Q: The target is an ATPase from Cyanophyceae, possibly just one domain of it, with this sequence: MNTTSAHGPTSHQPRHDGMESGHHSDPYLERRKPPEPSTCPDCQASFHQGRWSWETPPAGASSHRCPACERIRDGMPAGELTLSGAFLAAHADEVMRLVNNTDDRVRMEHPLERLIDTSGDPATGPVLLRFTGIHATHGLGKALVKAFGGSLEAPYPEPGAPMRAHWQRD

The starting binder is this nanobody: DVQLQESGGGLVQAGGSLRLSCAASGSTFSLFPLGWWRQAPGKEREFVARIIGGSSTSLADSVKGRFTISIDSAENTLALQMNRLKPEDTAVYYCFAYRNTAYWGQGTQVTVSS

Backbone model:
Amino acid sequence: MNTTSAHGPTSHQPRHDGMESGHHSDPYLERRKPPEPSTCPDCQASFHQGRWSWETPPAGASSHRCPACERIRDGMPAGELTLSGAFLAAHADEVMRLVNNTDDRVRMEHPLERLIDTSGDPATGPVLLRFTGIHATHGLGKALVKAFGGSLEAPYPEPGAPMRAHWQRD
Amino acid sequence: DVQLQESGGGLVQAGGSLRLSCAASGSTFSLFPLGWWRQAPGKEREFVARIIGGSSTSLADSVKGRFTISIDSAENTLALQMNRLKPEDTAVYYCFAYRNTAYWGQGTQVTVSS
Repeated sequence: MNTTSAHGPTSHQPRHDGMESGHHSDPYLERRKPPEPSTCPDCQASFHQGRWSWETPPAGASSHRCPACERIRDGMPAGELTLSGAFLAAHADEVMRLVNNTDDRVRMEHPLERLIDTSGDPATGPVLLRFTGIHATHGLGKALVKAFGGSLEAPYPEPGAPMRAHWQRD
Repeated sequence: DVQLQESGGGLVQAGGSLRLSCAASGSTFSLFPLGWWRQAPGKEREFVARIIGGSSTSLADSVKGRFTISIDSAENTLALQMNRLKPEDTAVYYCFAYRNTAYWGQGTQVTVSS
């Protein structure tokens, strides 16, 4: 399980990308230190002990919108994953079941990492998934490759832009 | 769209029990942070209980050991079993569900007389 409060401090891992992880910080996570304790007025997540969680809100909590709900309000996803290919059209229910099950698990473990929405029709064309976090975006792409094969392209995003990944399976 | 409907409120003597239910239209409860909040007259709305993933629960300290939150998958309802009720439990109880948008029920009144 990986926390979303900091970019992962991974050495030697080529895929961790150590990608200048402090170089392009997430503006929704860094400069807004909520009071402790706080409760998000939208999703009711609690901020306590330096992190957001689904645990019991402490008494007397301030109202402070969490970074995930701020992204949703602003229409500013941290990541986008496009799904495409003939396998998707032929196995749409199975693919979308994995998508939804992964979102449930990730959201429970990492409250700020959420699938925002899906668009497109898996039967006829690509499906676009938007997320509040880059780890959920990349993690789902990896889960799709593991379960169904295909390929994942997840290029390093431009500064200030969301991660834009693409899973293709013909 | 999700619509939430609470039921089961009423007047009860201190020490008694009530079971609140919340029915959802258009969605299942197993995918949401789901819970109960309450608001007494003149006070801020406060957390009572929450369930995530159908099994991970948390309760406010003031109700631990007395209240139980659960999901009935067959009925597609969220329930709050309230035992050993006290006058300070008197409030309007609201069902809450979240899936990138907050959904609140209209509330059901619970009144505990001493």

How does it sit on the target?

A: The structures, and every effect on binding, are computed predictions rather than measurements. Numbering runs sequentially along each chain, with no antibody scheme.

In CDR3, the binder's Phe96 rests on target Cys43 and Gln44, while Tyr98 covers target Asp42, Cys43 and Cys69 and hydrogen-bonds to Arg114. Binder Arg99 lies near the like-charged target Arg107. Binder Asn100 meets target Ile72 and hydrogen-bonds to Arg107 and the backbone of Leu115 and Ile116.

The binder's Pro33 in CDR1 and Ile52 in CDR2 lean on target Trp54, and its Arg50 hydrogen-bonds to the target backbone at Gln44, Trp54 and Glu55. From the framework, Trp37 touches target Gln44, and Phe47 touches target Thr56 and Pro57. This design is the first reference, and each mutant is built on and compared with the current reference.

Q: Can the L59R/F96M mutant out-bind the reference?

A: No, it is predicted to fall far short, with no reliable placement on the target. In the reference, binder Leu59 makes a backbone hydrogen bond to target Thr56, and Phe96 lies against target Cys43 and Gln44. Flexible methionine may replace that ring poorly, but the two edits cannot be separated.

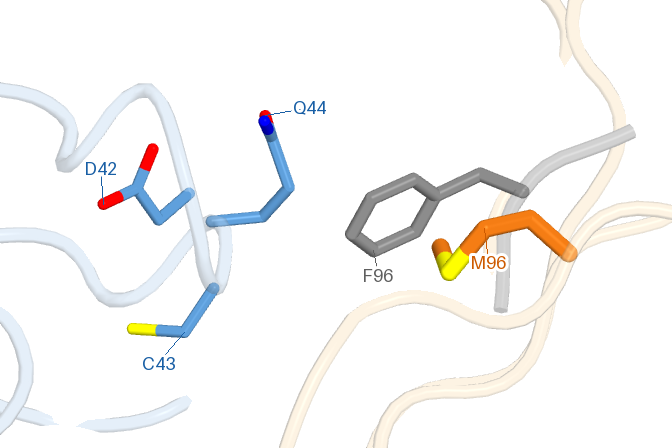
F96M beside target Asp42, Cys43 and Gln44, with the old side chain gray, the new one orange and target residues blue. In every panel, a dashed line is a polar contact in that particular model; the text goes by what most predictions agree on, which may be fewer bonds.

Q: Consider R50F. Does it raise, lower or preserve binding?

A: It lowers predicted binding. Phenylalanine lies against target Gln44 and Pro57 but cannot donate arginine's hydrogen bonds to the backbone of Gln44, Trp54 and Glu55. Binder Leu59 also loses its bond to target Thr56. Nonpolar contact seems a poor substitute here.

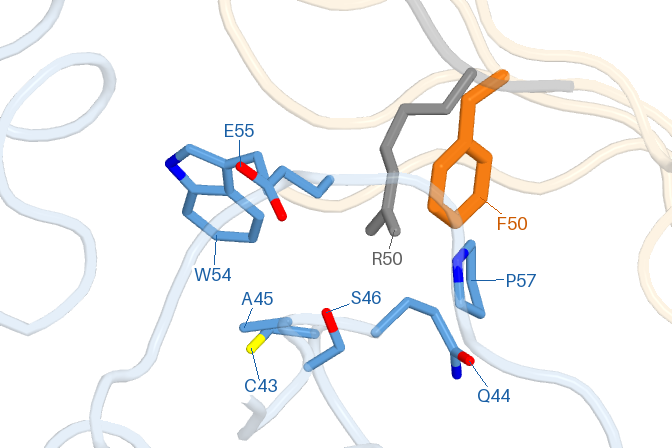
R50F with target Gln44, Trp54, Glu55 and Pro57.

Q: Tell me whether the L31F mutant gains or loses affinity.

A: It gains predicted affinity and becomes the reference. The contacts don't explain why: binder Leu31 only grazes target Asp104, Phe31 has no persistent partner, and the bond from binder Leu59 to target Thr56 disappears.

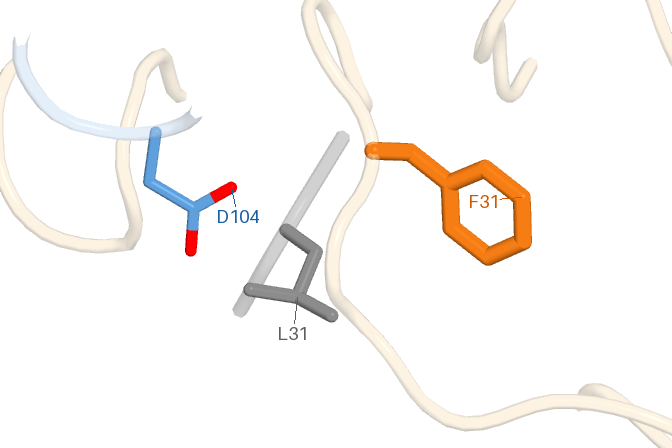
L31F near target Asp104.

Q: Does F32N/R50S/S58H make a better or a worse binder?

A: A much worse one in the prediction, with no dependable pose. The reference sets Phe32 against target Arg107, Arg50 along the target backbone and Ser58 lightly against target Thr56. Serine is probably too short to replace Arg50's bonds, though any of the edits could contribute.

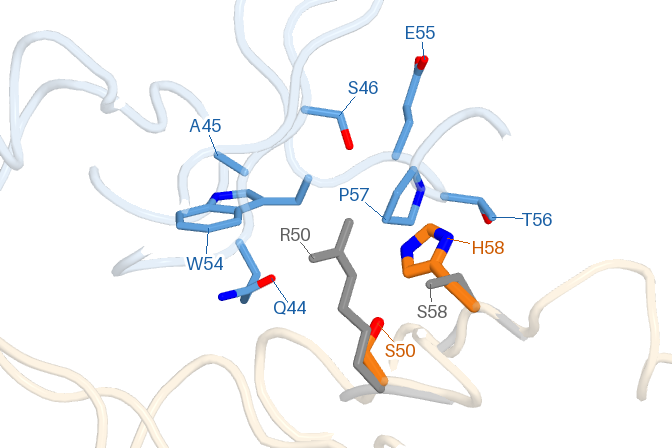
R50S and S58H, laid onto the reference's pose, with target Gln44, Trp54, Glu55 and Thr56.

Q: Can S58Q/Y98F out-bind the reference?

A: Yes, by a large predicted margin, and both edits join L31F in the reference. Where Ser58 merely brushes target Thr56, the longer Gln58 hydrogen-bonds to the backbone of target Trp54. Phe98 still covers target Asp42, Cys43 and Cys69, but gives up tyrosine's bond to Arg114. The new backbone bond is a plausible cause, although this pair alone cannot show it.

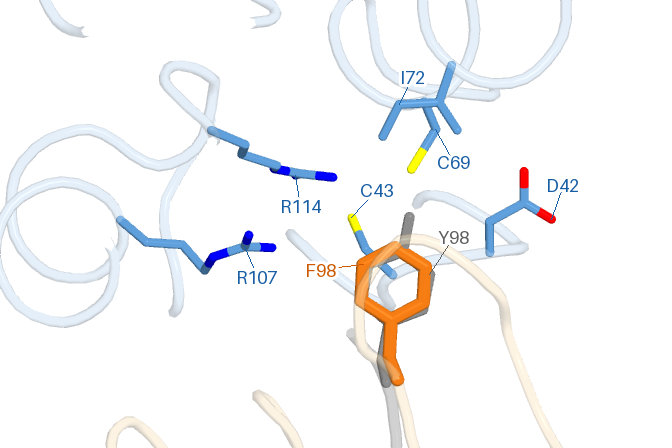
Y98F with target Asp42, Cys43, Cys69 and Arg114.

Q: What does R50K/Q58L/F96N do to binding?

A: It lowers predicted binding sharply. Lys50 keeps its charge yet hardly reaches target Gln44, losing arginine's backbone bonds. Leu58 rests on target Thr56 instead of bonding to Trp54, and Asn96 lacks phenylalanine's steady contact with target Gln44. Positive charge alone does not appear to reproduce what arginine's broad guanidinium group does.

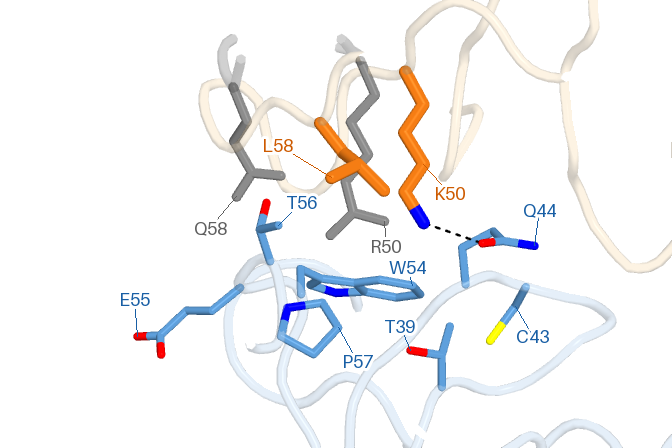
R50K and Q58L with target Gln44, Trp54, Glu55 and Thr56.

Q: Does the L59Y/F96W/N100A mutant gain or lose affinity?

A: It loses predicted affinity. Neither residue at binder position 59 holds a contact, and Trp96 touches target Cys43 as well as Gln44. Ala100 only skims target Ile72 and Ile116 and drops asparagine's bonds to Arg107, Leu115 and Ile116, which may be the main cost. Elsewhere, binder Arg99 gains a backbone bond to target Arg107, and binder Phe47 leaves target Thr56.

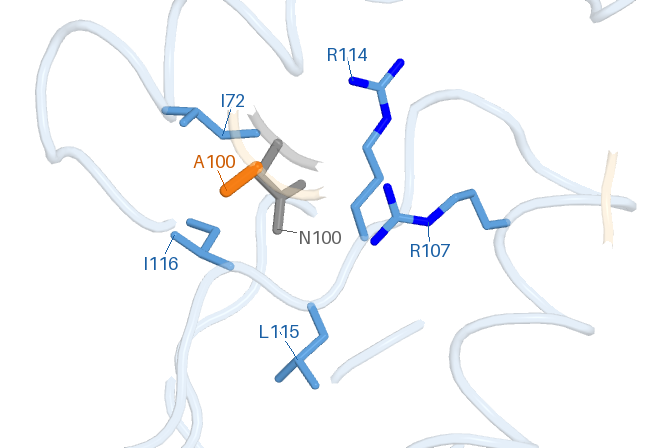
N100A with target Ile72, Arg107, Leu115 and Ile116.

Q: Is the binder better or worse with A102G?

A: Neither; predicted binding stays comparable, and the reference keeps Ala102. Removing the methyl group weakens contact with target Asp42, while binder Phe96 picks up target Cys43 and binder Arg99 makes a backbone bond to target Arg107. These small shifts may cancel.

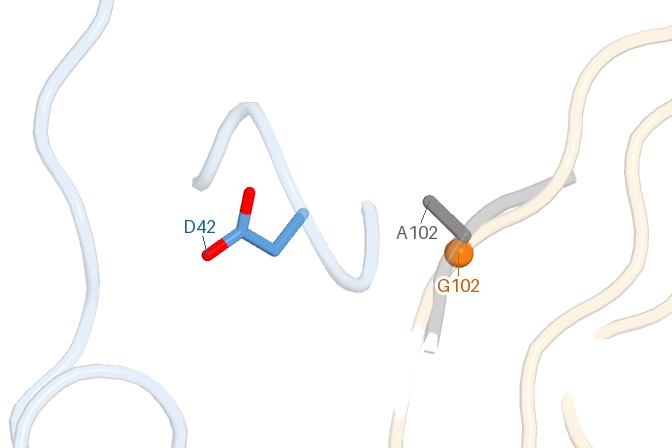
A102G beside target Asp42.

Q: Can F32V/R99Y out-bind the reference?

A: No, the prediction puts it far behind and finds no convincing pose. In the reference, Phe32 spans target Trp54, Arg107 and Met108, while Arg99 forms salt bridges with target Asp103 and Asp104 on a helix. Valine offers less surface and tyrosine no positive charge, so both losses may matter.

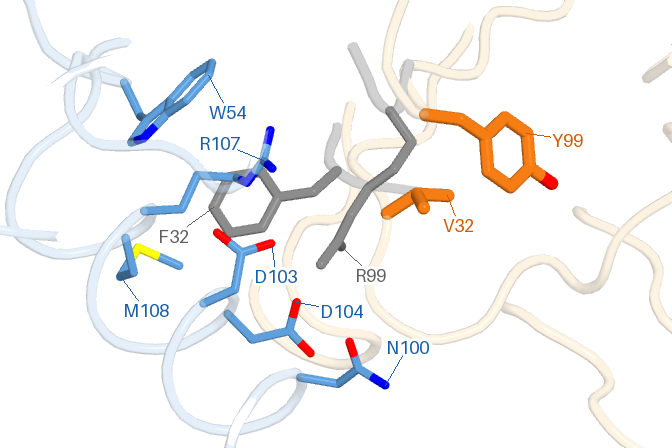
F32V and R99Y, laid onto the reference's pose, with target Trp54, Asp103, Asp104, Arg107 and Met108.

Q: Take F98L/N100Y. Is binding raised, lowered or preserved?

A: It is lowered greatly in the prediction. Leu98 touches target Cys43 and Arg114 but leaves Asp42 and Cys69. Tyr100 lies along target Leu115, Ile116 and Asp117 without asparagine's hydrogen bonds. Binder Phe32 also loses target Trp54 and Met108, and binder Arg50 loses target Pro57, suggesting that the altered CDR3 disturbs the wider fit.

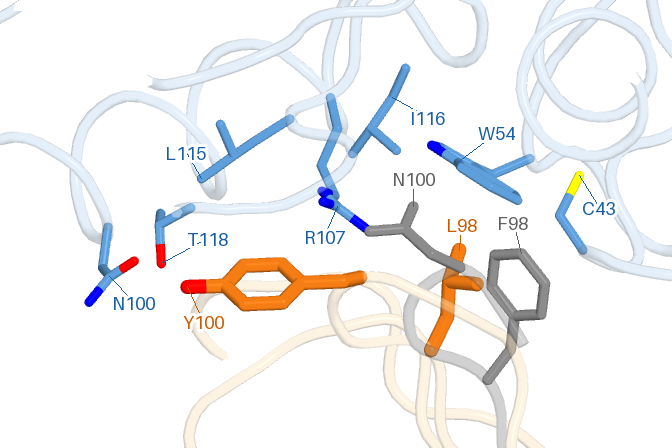
N100Y and F98L with target Cys43, Arg107, Leu115 and Ile116.

Q: Tell me whether S56G/F98Y gains or loses affinity.

A: Neither; predicted affinity is about unchanged, so the reference stays. Gly56 gives up serine's faint contact with target Met108. Tyr98 covers the same patch as phenylalanine and restores the bond to target Arg114. Either ring seems acceptable, which points to S58Q as the source of the earlier gain.

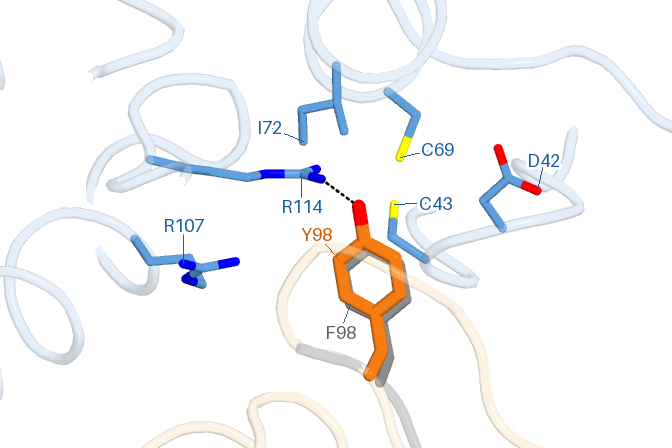
F98Y with target Asp42, Cys43, Cys69 and Arg114.

Q: Does Q58L alone make a better or a worse binder?

A: A far worse one, as modelled. Leucine lies against target Glu55 and Thr56 but has no amide to bond to the Trp54 backbone. Binder Arg50 also loses target Pro57, though binder Phe96 gains target Cys43. This single edit supports the value of glutamine's hydrogen bond, and could by itself account for the drop with R50K/Q58L/F96N.

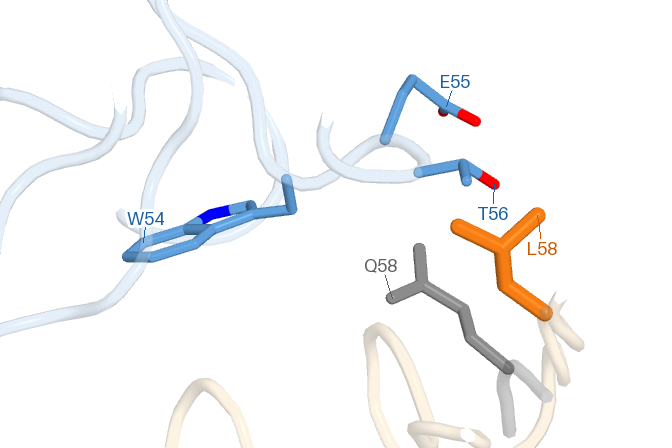
Q58L with target Trp54, Glu55 and Thr56.

Q: Can the R50L/F98Y mutant out-bind the reference?

A: No, its predicted binding is much weaker. Leu50 makes only glancing contact with target Trp54 and none of arginine's backbone bonds. Tyr98 again bonds to target Arg114, and binder Gln58 adds contact with target Glu55 and bonds to Thr56, without making up the difference. Since F98Y appears tolerated alongside S56G, R50L is the likelier cause.

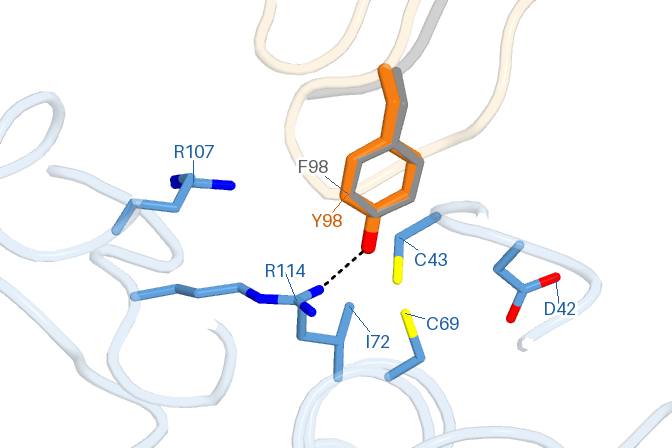
F98Y among target Asp42, Cys43, Cys69 and Arg114.

Q: Consider F96L/F98V. Which way does binding move?

A: Down, in the prediction. Leu96 scarcely meets target Gln44. Val98 leaves target Asp42, Cys43 and Cys69, instead touching Trp54 and making a backbone bond to Arg107. Binder Gln58 and Asn100 gain backbone bonds, but binder Phe32 loses target Trp54, Arg107 and Met108. The two rings may help seat the neighboring loop too.

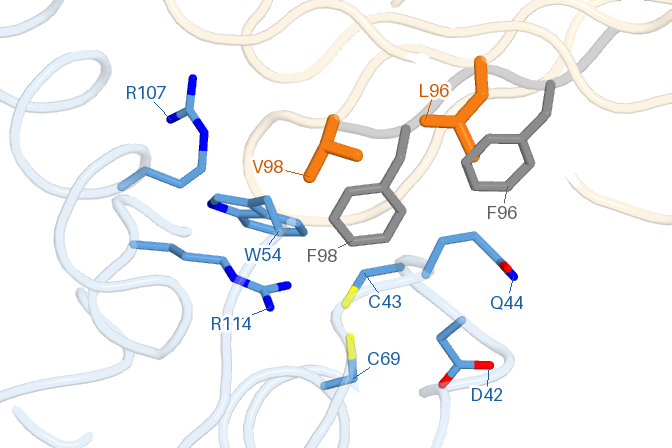
F98V and F96L with target Asp42, Cys43, Gln44, Trp54, Cys69 and Arg107.

Q: Does S56G/F96Y/N100P gain or lose affinity?

A: It loses a great deal of predicted affinity. Tyr96 keeps target Gln44 and adds a bond to the Asp42 backbone, while binder positions 56 and 52 both lose touch with target Met108. Pro100 only brushes target Ile72 and Ile116, and asparagine's bonds vanish. Proline has no hydrogen-bond donor and constrains the loop, making it the leading suspect.

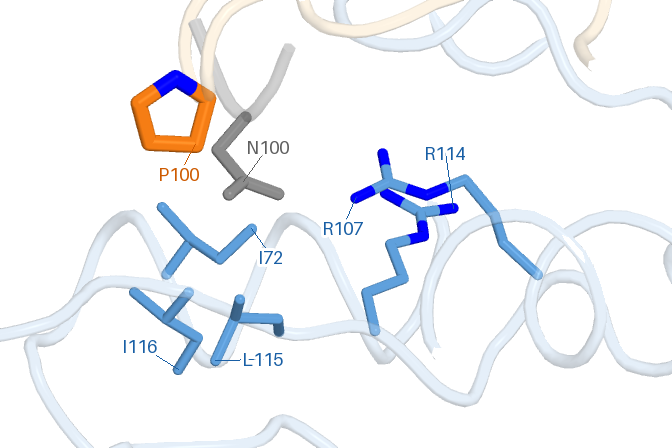
N100P with target Ile72, Arg107, Leu115 and Ile116.

Q: Is P33F/F98Y/R99Y a better or a worse binder?

A: It is predicted to be worse. Phe33 contacts target Cys43 and Gln44 rather than proline's partner, Trp54. Tyr98 bonds to target Arg114 but loses Cys69, and binder Ala102 leaves target Asp42. Tyr99 hydrogen-bonds to target Asp103 and, through its backbone, to Arg107, but cannot form arginine's salt bridges. Losing the charge pairing or the Trp54 contact could explain the decline.

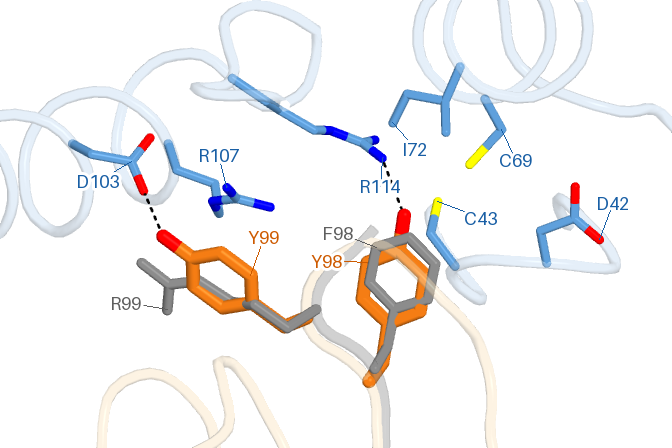
F98Y and R99Y with target Asp42, Cys43, Asp103, Arg107 and Arg114.

Q: Can P33I/N100T/T101N out-bind the reference?

A: Yes, it is predicted to, and all three edits enter the reference. Ile33 stays on target Trp54. Thr100 keeps contact with target Ile72 and Ile116 and the bond to the Ile116 backbone, while shedding those to Arg107 and Leu115. Binder Arg99 gains a backbone bond to target Arg107, and neither residue at binder position 101 holds a contact. Branched side chains may suit these nonpolar partners, but no edit can be credited alone.

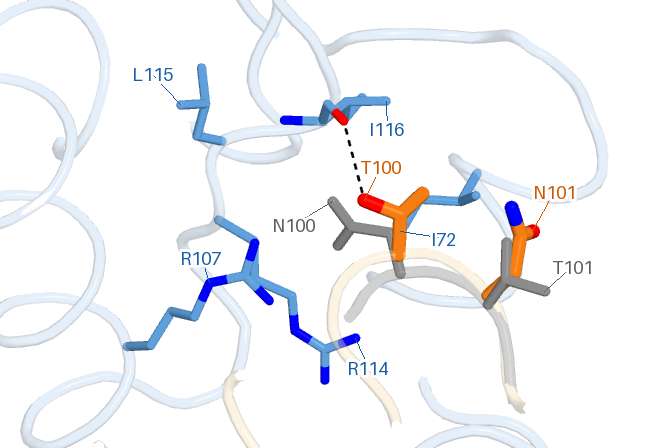
N100T and T101N with target Ile72, Arg107, Leu115 and Ile116.

Q: Does I33R raise, lower or preserve binding?

A: It lowers predicted binding steeply, leaving no trustworthy pose, so Ile33 stays. Isoleucine rests against the ring of target Trp54, and a long, charged arginine probably fits that nonpolar spot badly.

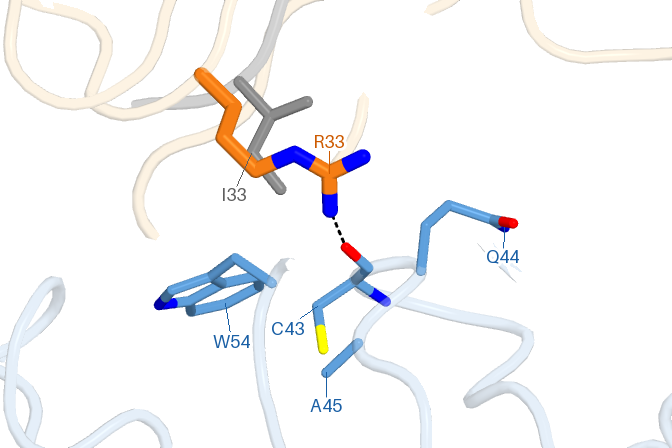
I33R with target Cys43, Gln44, Ala45 and Trp54.

Q: Which design is best overall?

A: The one carrying L31F/P33I/S58Q/Y98F/N100T/T101N, whose interface is confidently modelled and whose predicted binding far exceeds the start's. Its sequence is: DVQLQESGGGLVQAGGSLRLSCAASGSTFSFFILGWWRQAPGKEREFVARIIGGSSTQLADSVKGRFTISIDSAENTLALQMNRLKPEDTAVYYCFAFRTNAYWGQGTQVTVSS

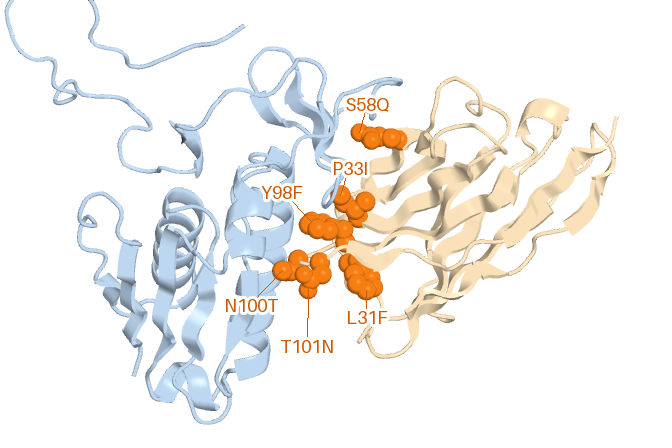
The final complex, with the target pale blue, the binder pale orange and side chains that differ from the start as orange spheres.

Q: What does this target want from a binder?

A: The predictions favor hydrogen bonds to its exposed backbone, surrounded by well-fitted nonpolar contacts. The clearest cases are binder Arg50, bonding to target Gln44, Trp54 and Glu55, and binder Gln58, bonding to Trp54. Around target Trp54, they favor the binder's Phe32, Ile52 and a compact nonpolar residue such as isoleucine at 33. Phenylalanine at binder position 31 is favored too, for reasons the contacts leave open.

In CDR3, where the evidence comes mostly from combined edits, they favor Phe96 against target Gln44, and phenylalanine or tyrosine at 98 over target Asp42, Cys43 and Cys69. They also favor Arg99 facing target Asp103 and Asp104, and a small polar residue at 100, threonine or asparagine, that bonds to the target's Ile116 backbone.

They argue against nonpolar replacements at binder positions 50 and 58 and against arginine at 33. Less firmly, they discourage removing the rings at 32, 96 or 98, the charge at 99, or the hydrogen bonding at 100.